# Fitting a minibinder to an ASCH domain-containing protein

Target, an ASCH domain-containing protein from Lactobacillaceae (possibly one domain of it): MNPAVYFEQAKQVLNLPADAKLTSAYKFGDQAEQTNQLGALVVAGTKTATASAADLYEADEPLPQVGEYDVVLDANDEPLCVTKTDSVTIKPFSEVDATHAYREGEGDRSLAYWRQVHQDFFEAEYQEMGRKFDLEQAPIVLEQFHVIYPVKSEVSDFSD

Starting minibinder, 69 residues: MNYEFIVFKEDAYKMRRIVRKAGVIFAASPYSPDYARFVLWDVSPSMLDEIKEAAEDEGIEYEVREIPD

One side of the site is acidic and faces the binder's first helix. There, binder Arg17 lies against target Glu58, binder Arg20 and Lys21 form salt bridges with target Glu61 and Asp60 respectively, and binder Tyr13 rests on target Met129.

Elsewhere, the binder's loop residue Ile25 meets target Pro3 and Leu22. From the binder's strands, Pro30 touches target Asp30 and Arg37 pairs with target Asp77. In the binder loop that follows, Trp41 covers target Asn2, Pro3 and Asp77, and Asp42 hydrogen-bonds to that same Asn2.

Every structure and effect on binding described here comes from computation, not from experiment. Each mutant is made from the best design so far, the working design, and compared with it.

## The strands and the loop facing target Pro3 and Leu22

F26Y/V39K is predicted to be tolerated, with no real gain, so the starting sequence remains the working design. Position 26, on the binder's second strand, only grazes target Ala25 with either ring. On the third strand, Lys39 makes fuller contact with target Asp77 than valine does, but the opposite charges form no salt bridge.

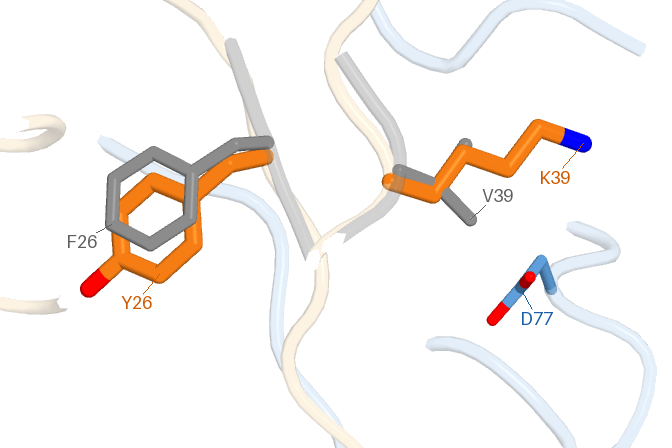
V39K and F26Y near target Asp77, with old side chains in gray, new ones in orange and target residues in blue. Only one of the repeated predictions is pictured each time, with dashes for its possible hydrogen bonds; only those that persist from model to model count as bonds in the text.

R20M/I25V is predicted to be harmful. Binder Met20 still lies against target Glu61 but has no charge for a salt bridge, and the shorter Val25 keeps target Pro3 while losing Leu22. Binder Asp42 also loses its hydrogen bond to target Asn2, although binder Tyr13 gains one to the backbone of target Leu56. Either mutation could be responsible.

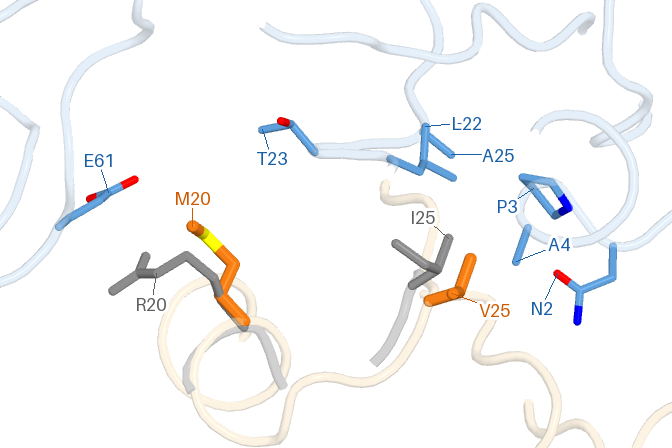
I25V and R20M, shown with target Pro3, Leu22 and Glu61.

I25D/F26L is predicted to be very damaging. The mutant cannot be placed reliably on the target, so there are no new contacts to read. A plausible cause is the cost of burying a carboxylate where binder Ile25 meets the nonpolar target residues Pro3 and Leu22, though losing the neighboring ring may contribute.

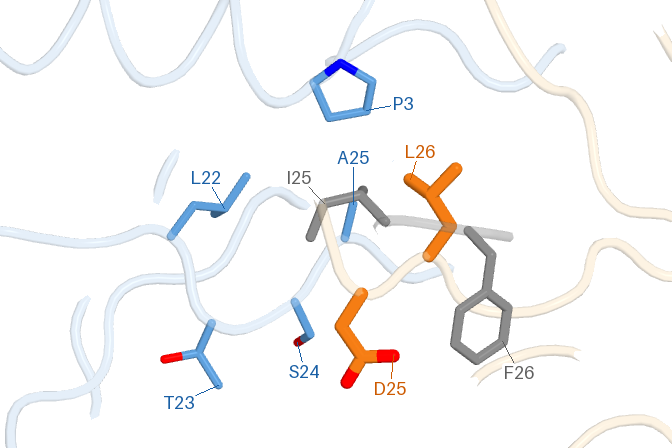
I25D and F26L beside target Pro3 and the stretch from Leu22 to Ala25.

The pair R17Y/W41N is predicted to be strongly harmful too, and it leaves the binding mode uncertain. It removes the binder's positive charge beside target Glu58 along with the broad indole over target Asn2, Pro3 and Asp77. Asparagine offers much less surface than tryptophan, but the two losses cannot be separated here.

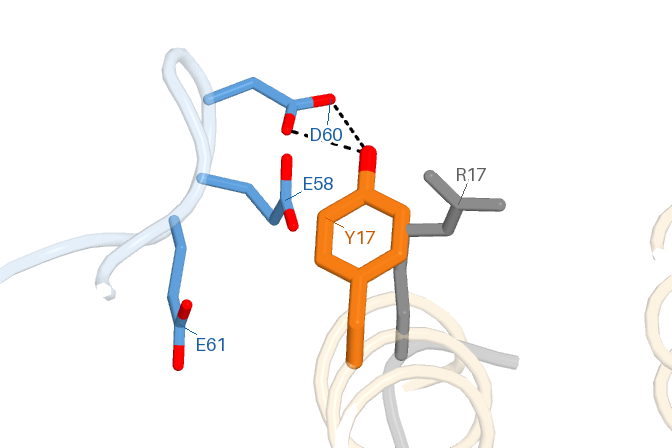
R17Y with target Glu58, Asp60 and Glu61.

For R20V/I25N, the change is predicted to be severely damaging, and no dependable complex emerges. Valine cannot reproduce the salt bridge from binder Arg20 to target Glu61. Asparagine, though uncharged, brings a polar amide to a spot where isoleucine supplies hydrocarbon for target Pro3 and Leu22.

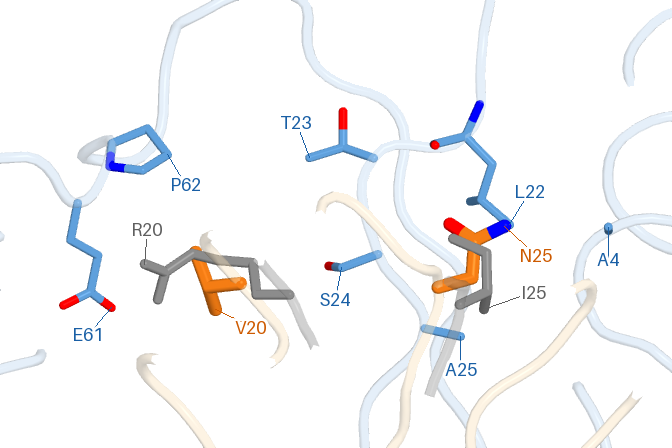
I25N and R20V with target residues including Ala4, Leu22 and Glu61.

## The first helix and its neighbors

Y13R is predicted to be harmless but no improvement, and it is not carried forward. Where binder Tyr13 touches only target Met129, arginine also reaches target Leu56 and forms a salt bridge with Glu125. The extra contacts bring no net benefit, perhaps because an exposed charge pair must compete with water.

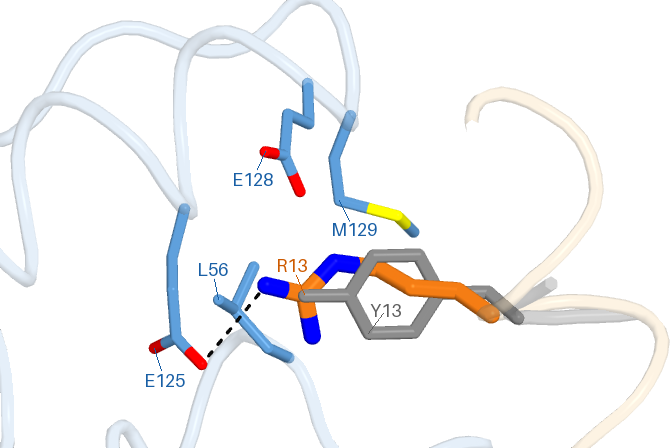
Y13R among target Leu56, Glu125, Glu128 and Met129.

Y13I/V39E is predicted to be highly damaging, with no trustworthy placement of the binder. The branched isoleucine may fit target Met129 less well than tyrosine or arginine. Binder Glu39 would also put a negative charge near target Asp77, at a position that accepts lysine. Both explanations remain open.

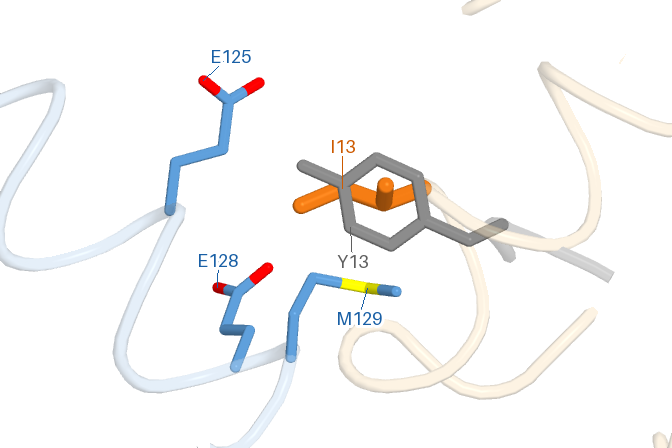
Y13I next to target Glu125, Glu128 and Met129.

Combining mutations as R20W/I25K is predicted to be very harmful, and the complex is too uncertain to interpret. Tryptophan gives up the binder's charge pairing with target Glu61, while lysine introduces a charge beside target Pro3 and Leu22. Each side chain seems chemically mismatched to the surface it would face.

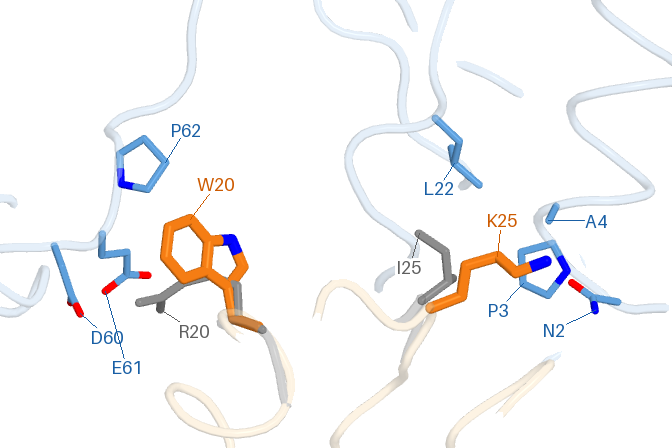
I25K and R20W overlaid on the working design's pose, with target Pro3, Leu22, Asp60 and Glu61.

## The second strand and the acidic loop

F26Y/P30V is predicted to be advantageous, and both mutations enter the working design. Locally, little changes: binder Tyr26 still skims target Ala25, and Val30 sits against target Asp30 as proline does. Over on the helix, binder Arg16 gains a salt bridge with target Glu61. Valine generally suits a strand better than proline and may help the binder settle, but neither mutation is tested alone.

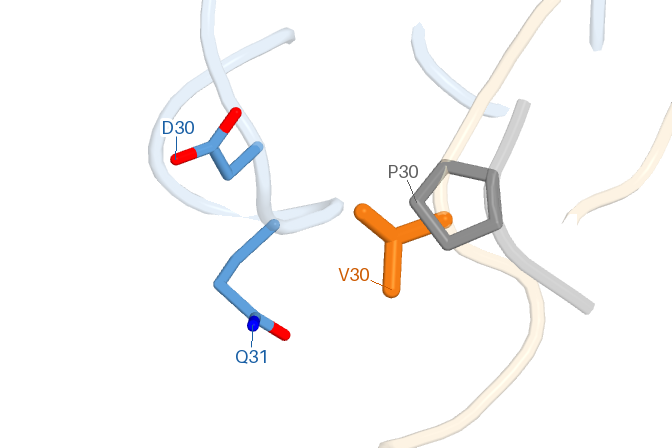
P30V beside target Asp30 and Gln31.

On this background, R17Y/D42P is predicted to be strongly damaging. Binder Tyr17 keeps the contact with target Glu58 and adds a hydrogen bond to Asp60, but binder Pro42 cannot make aspartate's hydrogen bond to target Asn2. Binder Arg20, which pairs with target Asp60 in the working design, trades that salt bridge for a hydrogen bond to the backbone of target Pro62. Binder Ile25 also slips off target Pro3. These scattered losses appear to outweigh the gains.

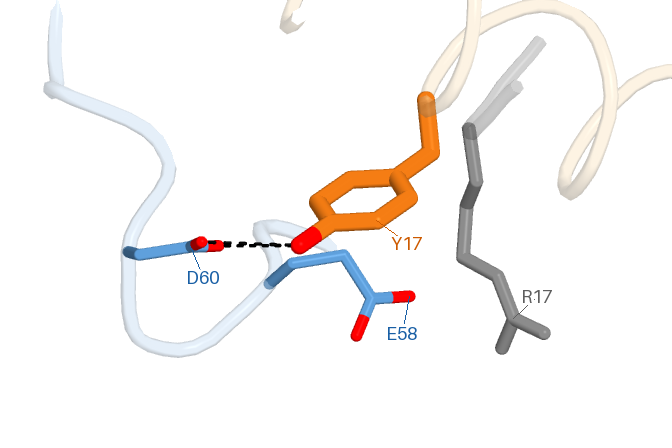
R17Y facing target Glu58 and Asp60.

Y13R, made again in the current working design, is predicted to be helpful and is kept. Here binder Tyr13 hydrogen-bonds to target Glu58, whereas arginine bonds to the backbone of target Leu56, and both rest on target Met129. Since the same mutation is neutral in the starting design, its value seems to depend on how F26Y/P30V positions the binder.

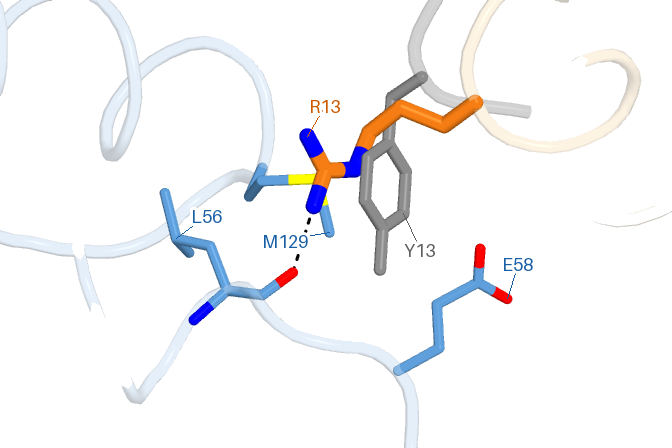
Y13R with target Leu56, Glu58 and Met129.

R20Y/Y26K is predicted to be severely harmful, leaving no well-defined arrangement of the two proteins. The arginine it removes makes both a salt bridge and a backbone hydrogen bond with target Asp60 while lying along Glu61, a role that neutral tyrosine is unlikely to fill. Replacing the binder's ring near target Ala25 with lysine may add to the cost.

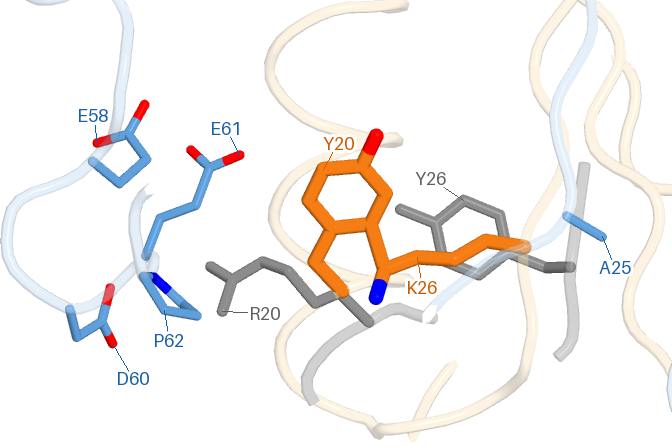
R20Y and Y26K with target Ala25, Glu58, Asp60, Glu61 and Pro62.

## The nonpolar patch and the surrounding charges

I25L is predicted to be advantageous and joins the working design. Binder Leu25 retains target Pro3 and Leu22 and extends to Ala4, Ser24 and Ala25, although binder Trp41 loses touch with target Asp77. Leucine is the same size as isoleucine but branches farther from the backbone, so the gain probably comes from shape.

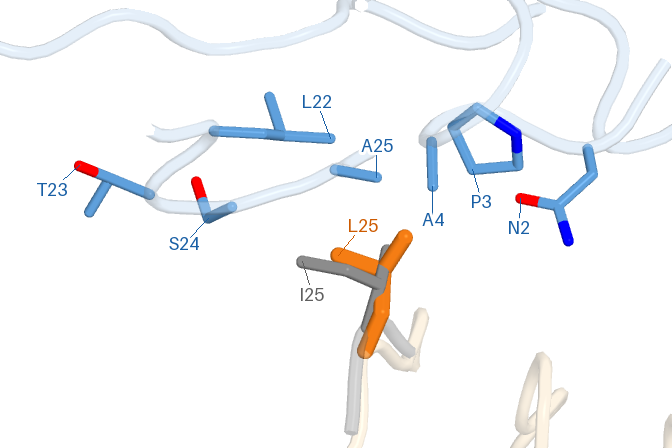
I25L amid target Pro3, Ala4, Leu22, Ser24 and Ala25.

The mutant L25E/R37K is predicted to be very damaging, and its position on the target is unresolved. Glutamate puts a charge into the largely nonpolar patch that binder Leu25 fills, echoing the other polar replacements there. Lysine at binder position 37 stays positive but may not reproduce arginine's salt bridge with target Asp77.

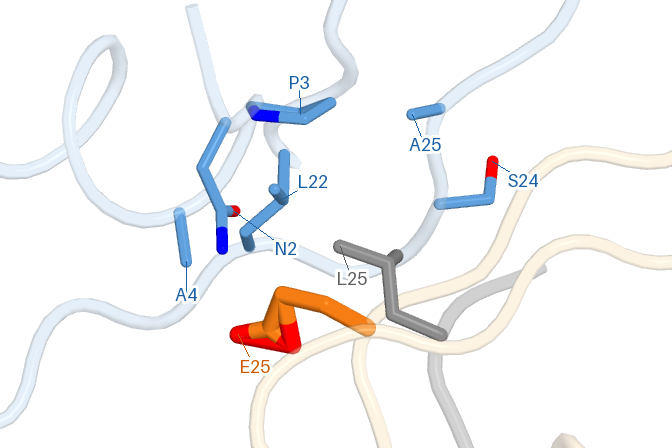
L25E with target Asn2, Pro3, Ala4, Leu22, Ser24 and Ala25.

R20K alone is predicted to be highly harmful. Binder Arg20 bridges to target Asp60 while lying against Glu61, but lysine directs both its packing and its charge to Glu61. A new hydrogen bond from binder Ser29 to target Lys27 does not compensate. Positive charge is evidently not enough, and arginine's longer reach and flat guanidinium group may be what matters.

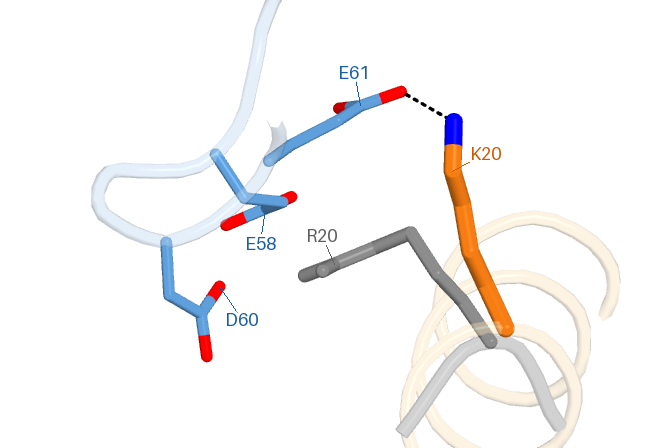
R20K beside target Glu58, Asp60 and Glu61.

R20K/W41Y is likewise predicted to be very harmful. Binder Lys20 again pairs with target Glu61 instead of Asp60, which binder Lys21 now leans on. Binder Tyr41 preserves tryptophan's contacts with target Asn2 and Pro3. Because R20K causes a large drop by itself, this says little about tyrosine except that it offers no rescue.

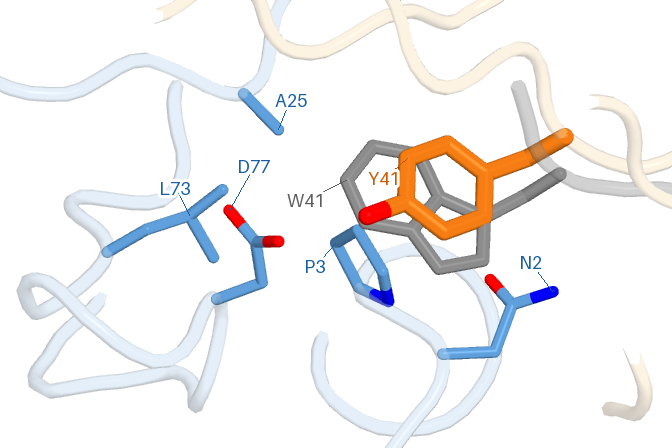
W41Y with target Asn2, Pro3, Ala25, Leu73 and Asp77.

## Around target Leu73 and Asp77, and back along the helix

K14A/A27L is predicted to be helpful, and the working design takes both mutations. On the second strand, binder Ala27 scarcely reaches target Ala25 and Leu73, whereas leucine nestles against target Tyr26, Lys27, Leu73 and Asp77. Filling that space is the likelier source of the gain, since binder position 14 has no lasting target contact before or after. Still, binder Arg13 gains a salt bridge with target Glu58, so K14A could act indirectly.

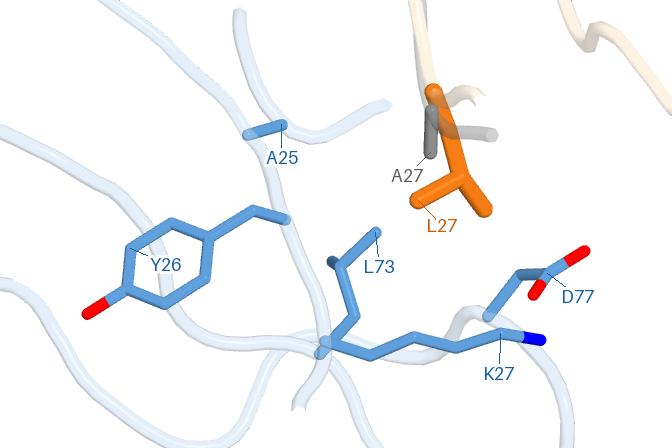
A27L among target Ala25, Tyr26, Lys27, Leu73 and Asp77.

R13S/R37T is predicted to be strongly damaging. Binder Ser13 still touches target Met129 but loses the bonds to Glu58 and the Leu56 backbone. Binder Thr37 gives up the salt bridge with target Asp77, and removing a like charge near target Lys27 does not make up for the losses. The second strand's contacts also shift: binder Ser29 and Tyr31 engage target Lys27, and Tyr31 replaces binder Val30 against target Asp30. The cost of losing each arginine cannot be assigned separately.

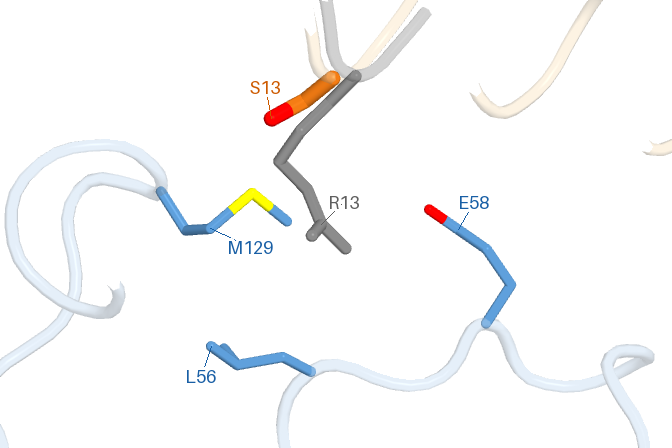
R13S near target Leu56, Glu58 and Met129.

## The whole interface

The best design overall carries Y13R/K14A/I25L/F26Y/A27L/P30V. Together these mutations are predicted to be highly advantageous relative to the start, and the interface is modelled with confidence.

Its sequence: MNYEFIVFKEDARAMRRIVRKAGVLYLASVYSPDYARFVLWDVSPSMLDEIKEAAEDEGIEYEVREIPD

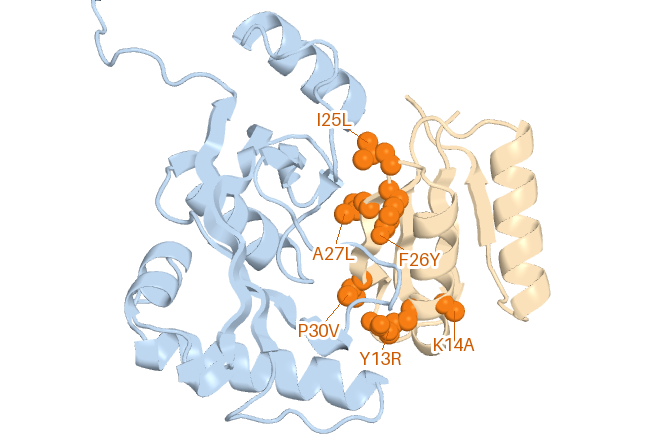
The complete final complex, with the target in pale blue, the binder in pale orange and side chains that differ from the start as orange spheres.

The predictions favor a positively charged helix face against the target's acidic side. Binder Arg20 and Lys21 pair with target Asp60, binder Arg16 with target Glu61, and binder Lys9 with target Glu128. Binder Arg13 ties together target Leu56, Glu58 and Met129, though its advantage depends on the background. The case for arginine is clearest at position 20, where every mutant lacking it fares worse, even the simple swap to lysine.

They also favor well-shaped nonpolar side chains nearby: leucine at binder position 25 for target Pro3, Ala4 and Leu22, and probably leucine at 27 for the surface around target Tyr26 and Leu73. Binder Tyr26 and Val30 are supported as a pair. Binder Arg37 opposite target Asp77, Trp41 over target Asn2 and Pro3, and Asp42 bonded to target Asn2 look worth keeping, although that evidence comes only from double mutants.

What the predictions disfavor is a charged or polar residue at binder position 25, any tested substitute for Arg20, and short side chains replacing Arg13 and Arg37 together. More tentatively, they also argue against shrinking position 25 or placing an acidic residue opposite target Asp77.